# Design review: a minibinder against carbon monoxide dehydrogenase

The target is carbon monoxide dehydrogenase from Hyphomicrobiales, possibly a single domain of it.

Target sequence: MNVDLDGEFDTAASADETFAFITTPEKFAPVLPYFKGLDVKDQRHFTVTLEVGVPQIRGRADVDAELVESEAPSRAVYVIKGRHALGMMDSRMTFTVAPKEAGARVVWVTQSVVSGTLASLAQGILLPLAKRQIKSLVQAVRMELGGEAEPAAPSLVSRGTSSLRGLFGKSTGSAR

Starting binder: QEYLTARDFERFARLNRALARRRAARAGSREAAIRVYFFSLFDEMLYFIYFLLSERERERERQ

Folding the sequences together gives this model.
């Protein structure tokens, strides 16, 4: 299964500071979900241990990473191989850093292949996992944004539906 | 309806990115702000994986 995703963000940190963070596994690895440990083998090679605590996919994952391109401060490319009892994930992550007048912009691109039993997880496992994650996100938004989980979204006002559709989508949807 | 939709992912991504911008703006250091964006990136990627697996399961049931 192919998993291709991209995004961007701006930071007040300089391009040099931002690139140093992106290329220093001791700094970024602790932010990984389920992080348990980091083993830096050399300047371009490291291994991350993850301990997944979710019952349906519980277990250790080993992540081998190589920094295959490093053009400071503008470009970093990682080749990553994750292994778990239920499957594997091969990924290429590209970070492009451009200086701005006050800080930097980061563009990130992931190109991944998920294989094994992980790629075949049944909907009875996927839906609870997704619901847990969105619930945690909504709670965090309430704490930080003071109850504006979404811009005055009519989905919260549409009343009478318990679906995700009722939380946001159709009540803000206008005909186009 | 027991499948994740593109709308479910779009809502997650929008909320997650909005939260990241708020937290990064309030971070105590420039490095802490970058950490916030890394959390956001990985959370979005994980939810996207759930969405793609749900889409793949839905397609199988149609065959």

Every structure and outcome here is a computed prediction, with nothing measured in a lab.

## Trial 1: p.Asn16Met

Modeling suggests that, upon p.Asn16Met, the binder loses much of its affinity relative to the starting design, which remains the current lead. In the binder's first helix, Asn16 rests against target Leu137. Methionine looks like a natural partner for leucine, but the variant cannot be placed reliably, so contacts do not explain the loss.

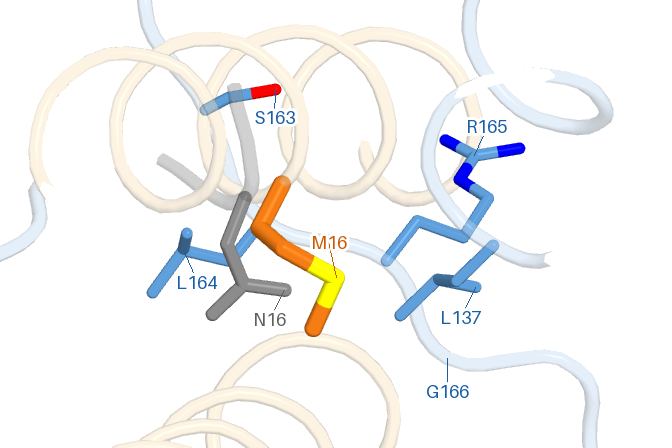
The p.Asn16Met swap, with the old side chain in gray, the new one in orange and target residues, including Leu137 and Leu164, in blue. Dashes in these pictures mark polar contacts in a single prediction; the text counts only contacts that most of the models share.

## Trial 2: p.Leu4Phe, p.Phe39Trp, p.Leu41His

Against the target, the variant with p.Leu4Phe, p.Phe39Trp and p.Leu41His is predicted to perform far worse than the current lead. Binder Leu4 touches target Leu127 and Ala130, binder Phe39 grazes target Val31, and binder Leu41 meets target Trp108. No dependable binding position emerges afterward. Larger rings or a polar histidine may suit these nonpolar sites poorly, but their effects cannot be separated.

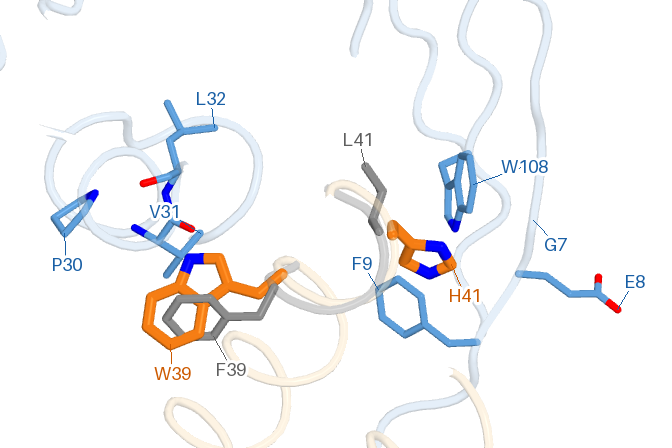
The p.Phe39Trp and p.Leu41His swaps, overlaid on the earlier design's pose, with target Val31 and Trp108.

## Trial 3: p.Asn16Phe

The predicted effect of p.Asn16Phe is that binding gets much weaker than in the current lead. The contact between binder Asn16 and target Leu137 gives way to an uncertain arrangement. Since methionine fares similarly, this site may lack room for a large hydrophobic side chain.

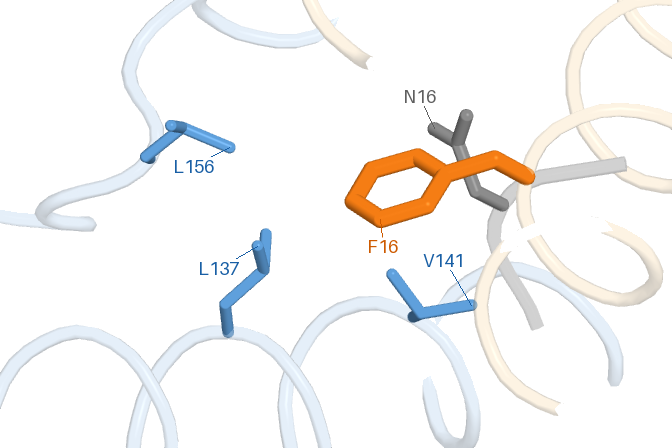
The p.Asn16Phe swap with target Leu137, Val141 and Leu156.

## Trial 4: p.Tyr3Gln

Versus the current lead, p.Tyr3Gln is predicted to bind far worse. Tyr3, in the binder's opening loop, lies against target Gln123, while the variant has no trustworthy placement. The ring may supply a broad packing surface that flexible glutamine cannot.

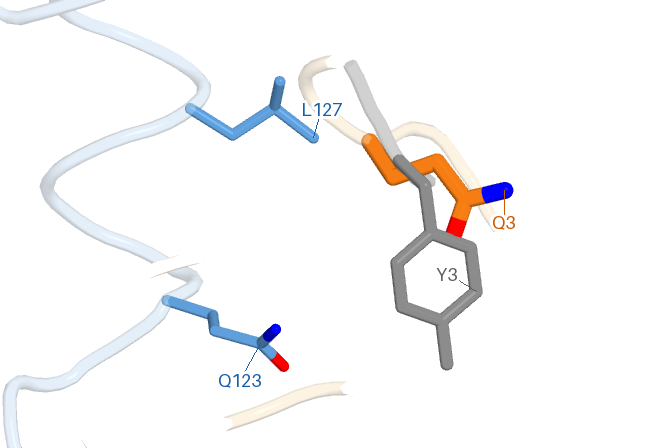
The p.Tyr3Gln swap with target Gln123 and Leu127.

## Trial 5: p.Ile34Leu

What is modeled here is p.Ile34Leu, and it appears to enhance binding greatly, making this variant the current lead. In the binder's second helix, Ile34 touches target Thr18 and Phe21. Leucine keeps both and adds target Thr11, while the binder shifts and its Phe9 leaves target Leu5. Leucine branches farther from the backbone than isoleucine, which may fit this patch better and also favors a helix.

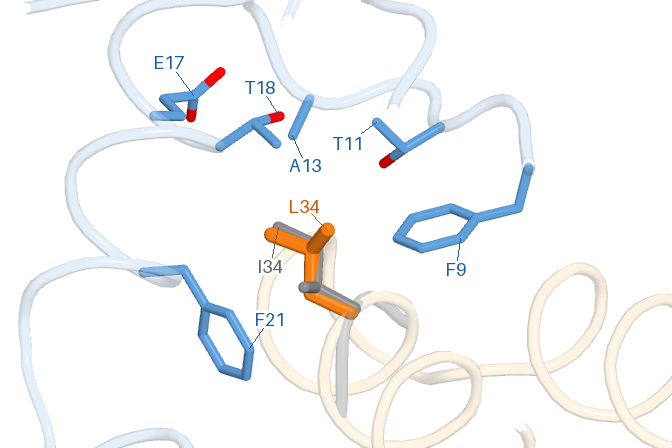
The p.Ile34Leu swap with target Thr11, Thr18 and Phe21.

## Trial 6: p.Phe12Glu, p.Arg30Leu, p.Leu41Ile

Modeling suggests that, with p.Phe12Glu, p.Arg30Leu and p.Leu41Ile, affinity falls far below the current lead's. Binder Phe12 sits against target Gln133, Ile134 and Leu137, binder Arg30 forms a salt bridge with target Glu17, and binder Leu41 touches target Trp108. The variant cannot be positioned with confidence. Putting charge on a largely hydrophobic patch and removing an ion pair are both plausible costs.

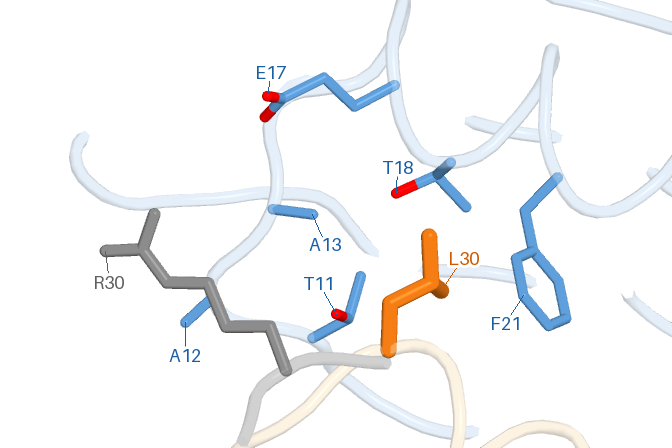
The p.Arg30Leu swap with target Ala13 and Glu17.

## Trial 7: p.Leu15Ser, p.Leu19Phe, p.Phe39Ala

The variant with p.Leu15Ser, p.Leu19Phe and p.Phe39Ala is predicted to perform worse against the target than the current lead. Binder Ser15 loses leucine's contact with target Leu137, and binder Ala39 only brushes target Val31. Binder Leu19 spans target Leu137, Ala140, Val141 and Glu144, whereas phenylalanine meets Glu144 and Leu145 as the binder shifts. Thinner packing along this target helix may contribute.

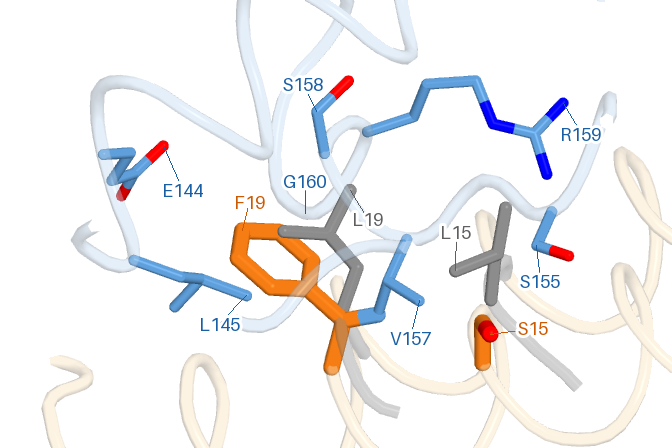
The p.Leu19Phe and p.Leu15Ser swaps with target residues including Glu144 and Leu145.

## Trial 8: p.Phe48Tyr

The expected effect of p.Phe48Tyr is that binding gets stronger, and the variant becomes the current lead. Either ring at this position in the binder's second helix lies against Val3 and Leu5 on a target strand. Tyrosine preserves that packing and adds a hydroxyl, but the unchanged contacts leave the gain unexplained.

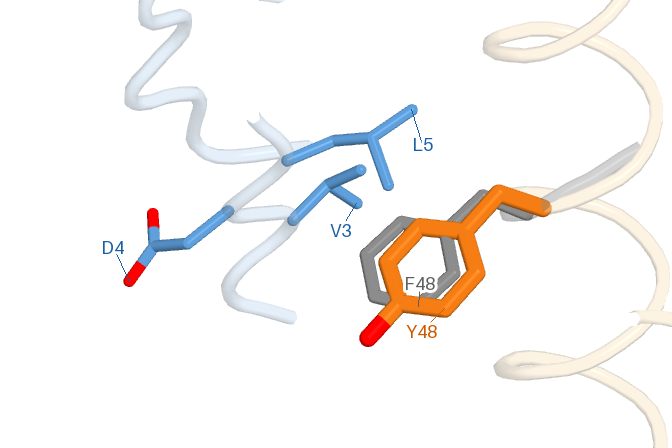
The p.Phe48Tyr swap with target Val3, Asp4 and Leu5.

## Trial 9: p.Leu19His, p.Tyr37Glu, p.Leu46Phe

Versus the current lead, the combination of p.Leu19His, p.Tyr37Glu and p.Leu46Phe is predicted to bind worse. Binder His19 keeps leucine's partners and adds a hydrogen bond to target Glu144, binder Glu37 still touches target Phe9, and binder position 46 trades target Gln133 for Pro33 and Tyr34. Binder Arg22 and Arg26 gain salt bridges to target Glu144. The cost of setting polar groups against hydrophobic surfaces may outweigh these additions.

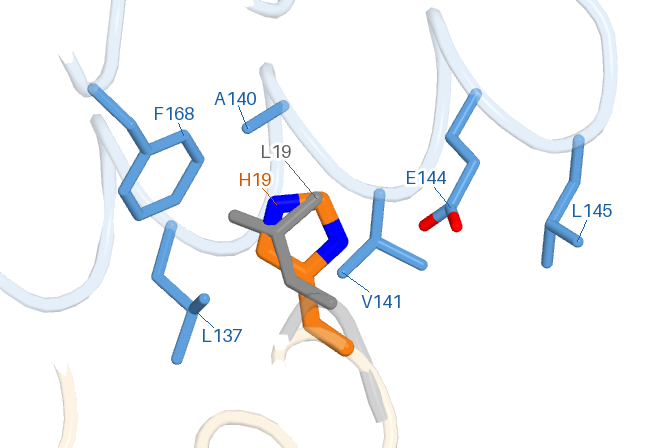
The p.Leu19His swap with target Leu137, Ala140, Val141 and Glu144.

## Trial 10: p.Arg22Lys

The swap modeled here is p.Arg22Lys, and it appears to leave binding about the same, so the current lead stays. Binder Lys22 keeps target Leu145 but loses arginine's hydrogen bond to the target Glu144 backbone and its salt bridge to Glu148. A new salt bridge from binder Arg26 to target Glu144 may compensate.

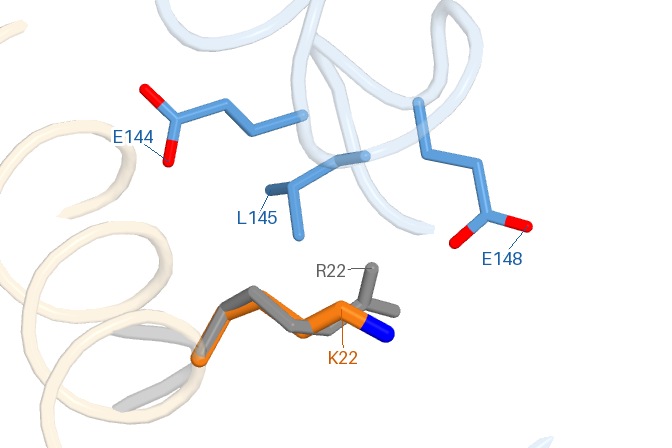
The p.Arg22Lys swap with target Glu144, Leu145 and Glu148.

## Trial 11: p.Phe38Pro, p.Phe42Leu, p.Tyr47Gln

Modeling suggests that, upon p.Phe38Pro, p.Phe42Leu and p.Tyr47Gln, the binder loses much of the current lead's affinity. Binder Phe38 nestles among target Phe21, Ile22, Phe28 and Phe95, binder Phe42 covers target Val31, Leu32 and Pro33, and binder Tyr47 meets target Ala130 and Gln133. The variant finds no reliable position. Lost aromatic packing and a proline inside the second helix could both contribute.

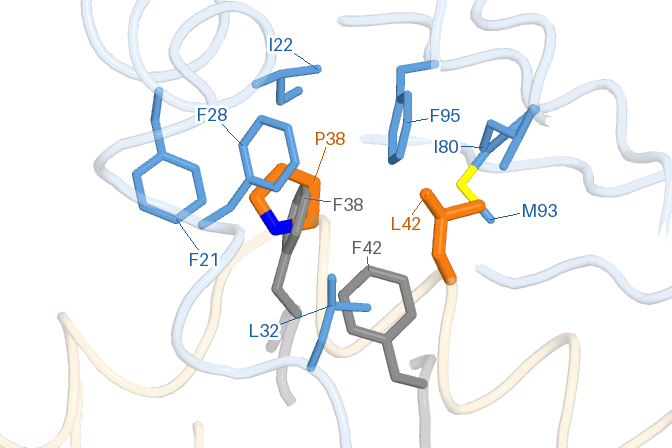
The p.Phe38Pro and p.Phe42Leu swaps, overlaid on the earlier design's pose, with target Phe21, Phe28, Leu32 and Phe95.

## Trial 12: p.Leu34Val

Against the target, the p.Leu34Val variant is predicted to perform far worse than the current lead. Binder Leu34 reaches target Phe9, Thr11, Thr18 and Phe21, while the shorter valine retains only Thr11 and Phe21. Valine, like isoleucine, branches next to the backbone, suggesting that this site rewards leucine's shape as well as its hydrophobicity.

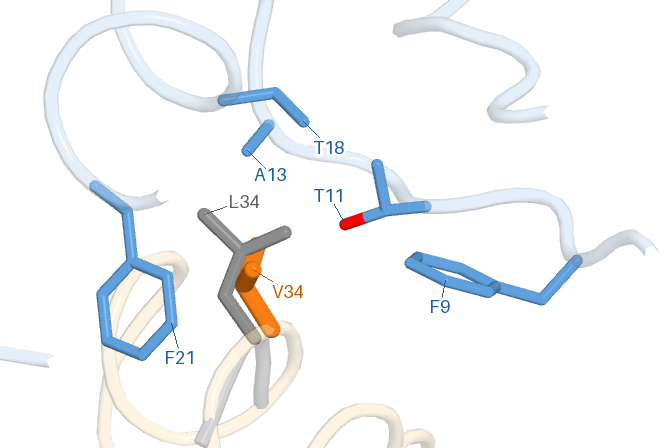
The p.Leu34Val swap with target Phe9, Thr11, Thr18 and Phe21.

## Trial 13: p.Arg11Glu, p.Phe39Arg, p.Leu41Met

The predicted effect of p.Arg11Glu, p.Phe39Arg and p.Leu41Met is stronger binding, and all three enter the current lead. Binder Arg11 only skims target Ile134 and Val138, whereas glutamate rests on target Leu164. Binder Arg39 keeps the contact with target Val31, hydrogen bonds to its backbone and reaches Pro33. Binder Met41 retains target Met93 and Trp108 and adds Phe95, perhaps because its flexible chain reaches farther. No single swap can be credited.

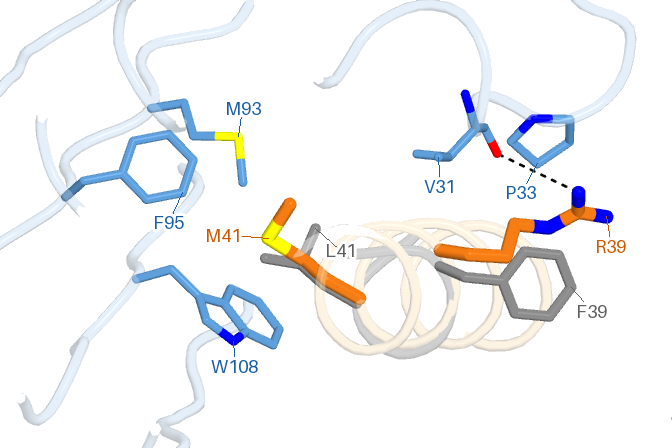
The p.Leu41Met and p.Phe39Arg swaps with target Val31, Pro33, Met93, Phe95 and Trp108.

## Trial 14: p.Arg22Met

Versus the current lead, p.Arg22Met is predicted to bind about equally well, and it is not kept. Binder Met22 simply touches target Glu144, giving up arginine's backbone hydrogen bond there and its contacts with target Leu145 and Glu148. Together with the lysine result, this suggests that arginine's polar bonds here add little.

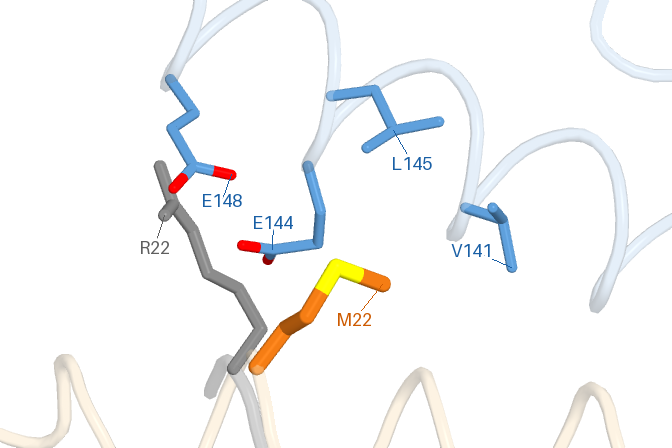
The p.Arg22Met swap with target Glu144, Leu145 and Glu148.

## Trial 15: p.Arg17Lys

What is modeled in this case is p.Arg17Lys, and it appears to leave binding essentially unaffected, so the current lead stands. Binder Arg17 hydrogen bonds to the backbone of target Asp6, while lysine finds no lasting partner. That bond may be dispensable, or offset by a new contact between binder Glu44 and target Trp108.

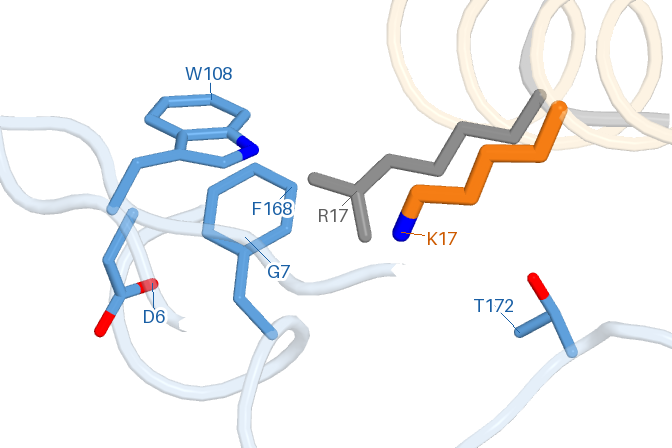
The p.Arg17Lys swap with target Asp6, Gly7 and Trp108.

## Trial 16: p.Arg7Lys, p.Leu15Ile, p.Met41Arg

Modeling suggests that, with p.Arg7Lys, p.Leu15Ile and p.Met41Arg, affinity drops far below the current lead's. Binder position 7 has no consistent partner either way, and binder Ile15 keeps target Leu137 but loses Phe168. Binder Arg41 retains target Trp108 but loses Met93 and Phe95. A charge in that hydrophobic site is a plausible cause, though it is not tested alone.

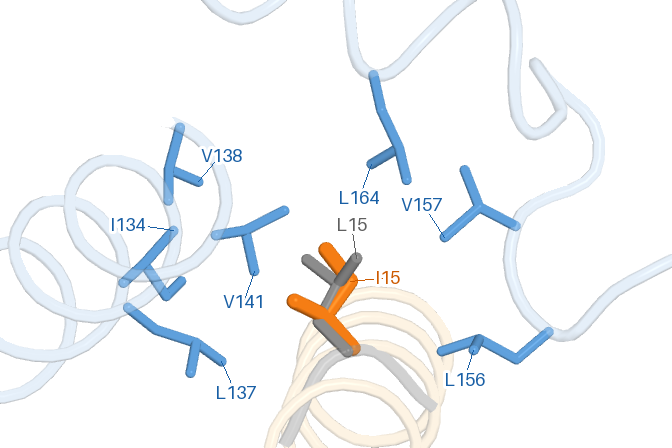
The p.Leu15Ile swap with target Ile134, Leu137 and Val141.

## Trial 17: p.Asn16Thr, p.Met41Val, p.Asp43Tyr

The variant with p.Asn16Thr, p.Met41Val and p.Asp43Tyr is predicted to perform worse than the current lead. Binder Thr16 leaves target Leu137 and only grazes Val141, while binder Val41 keeps just target Trp108. Binder position 43 exchanges a backbone hydrogen bond to target Gln133 for contact with Pro33. The binder shifts, and its Glu2 loses target Gln123, Leu127 and Lys131. Valine may be too short, but the other swaps could matter as much.

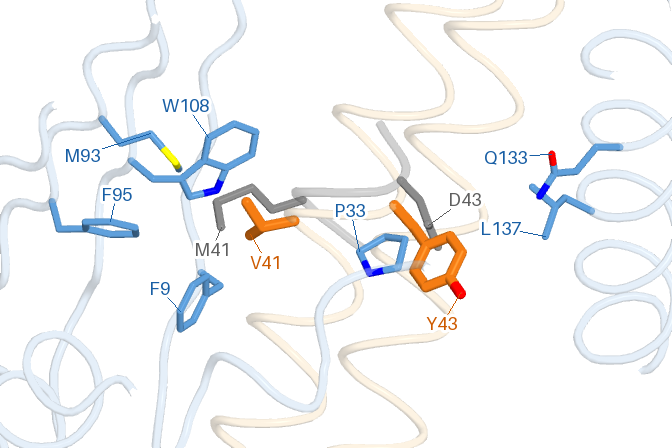
The p.Asp43Tyr and p.Met41Val swaps with target Pro33, Met93, Phe95, Trp108 and Gln133.

## Trial 18: p.Phe42Met

The expected effect of p.Phe42Met is much weaker binding than in the current lead. Binder Met42 keeps target Leu32 and Pro33 but loses Val31. The binder moves, again pulling its Glu2 away from target Gln123, Leu127 and Lys131. The rigid phenylalanine ring may help seat the whole binder.

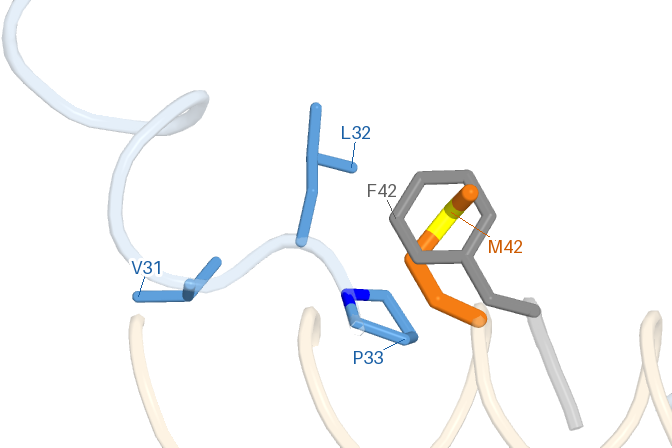
The p.Phe42Met swap with target Val31, Leu32 and Pro33.

## Trial 19: p.Arg7Val, p.Phe9Asp, p.Phe38Val

Versus the current lead, the combination of p.Arg7Val, p.Phe9Asp and p.Phe38Val is predicted to bind worse. The binder shifts, its Val7 gains target Ile134, and its Asp9 loses phenylalanine's contact with target Leu5. Binder Val38 touches target Phe21 and Val31 but gives up target Phe9, Ile22, Phe28 and Phe95. Underfilling this aromatic pocket probably contributes.

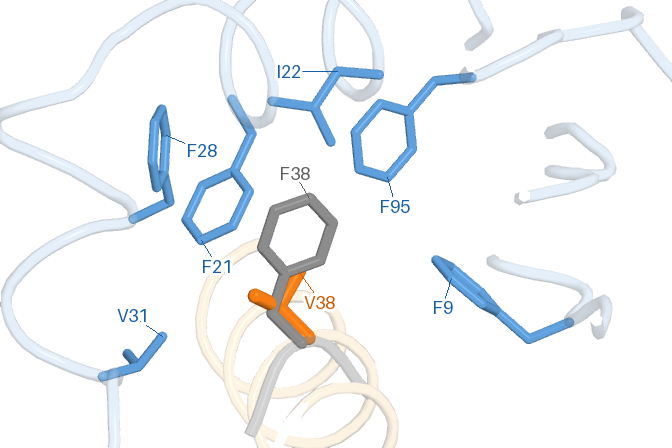
The p.Phe38Val swap with target Phe9, Phe21, Ile22, Phe28, Val31 and Phe95.

## The resulting design

The best design comes from trial 13 and carries p.Arg11Glu, p.Ile34Leu, p.Phe39Arg, p.Leu41Met and p.Phe48Tyr. It is predicted to bind far better than the start, with a confidently modeled interface.

Final binder: QEYLTARDFEEFARLNRALARRRAARAGSREAALRVYFRSMFDEMLYYIYFLLSERERERERQ

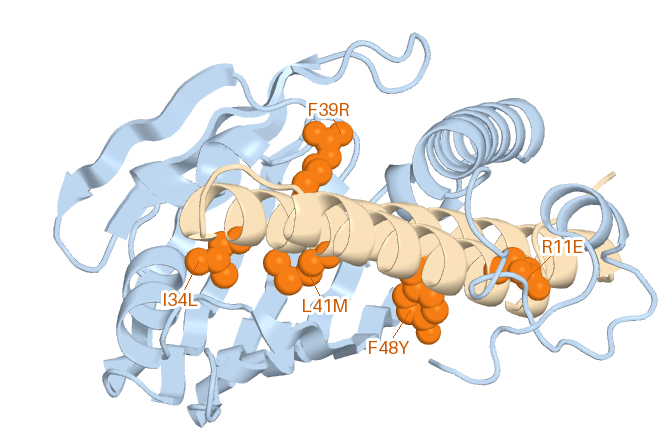
The whole final complex, with the target in pale blue, the binder in pale orange and side chains that differ from the start as orange spheres.

## What this target wants

The predictions favor a second helix with closely fitted hydrophobic side chains. Single swaps support binder Leu34 against target Thr11, Thr18 and Phe21, binder Phe42 against target Val31 to Pro33, and binder Tyr48 against target Val3 and Leu5. They also favor retaining the ring of binder Tyr3 and the small, polar binder Asn16.

Combined swaps give less direct support to binder Phe38 in the aromatic pocket, a long nonpolar binder Met41 against target Met93, Phe95 and Trp108, and binder Arg39 at the target Val31 backbone. They likewise point to hydrophobic binder residues at 12, 15 and 19, around target Leu137. Binder positions 17 and 22 tolerate the replacements tried.

On the binder, the predictions disfavor branching next to the backbone at 34, large hydrophobic residues at 16 and removal of the rings at 3 and 42. More tentatively, they disfavor proline or valine at 38, polar or short residues at 41, and trading hydrophobic packing for extra polar bonds.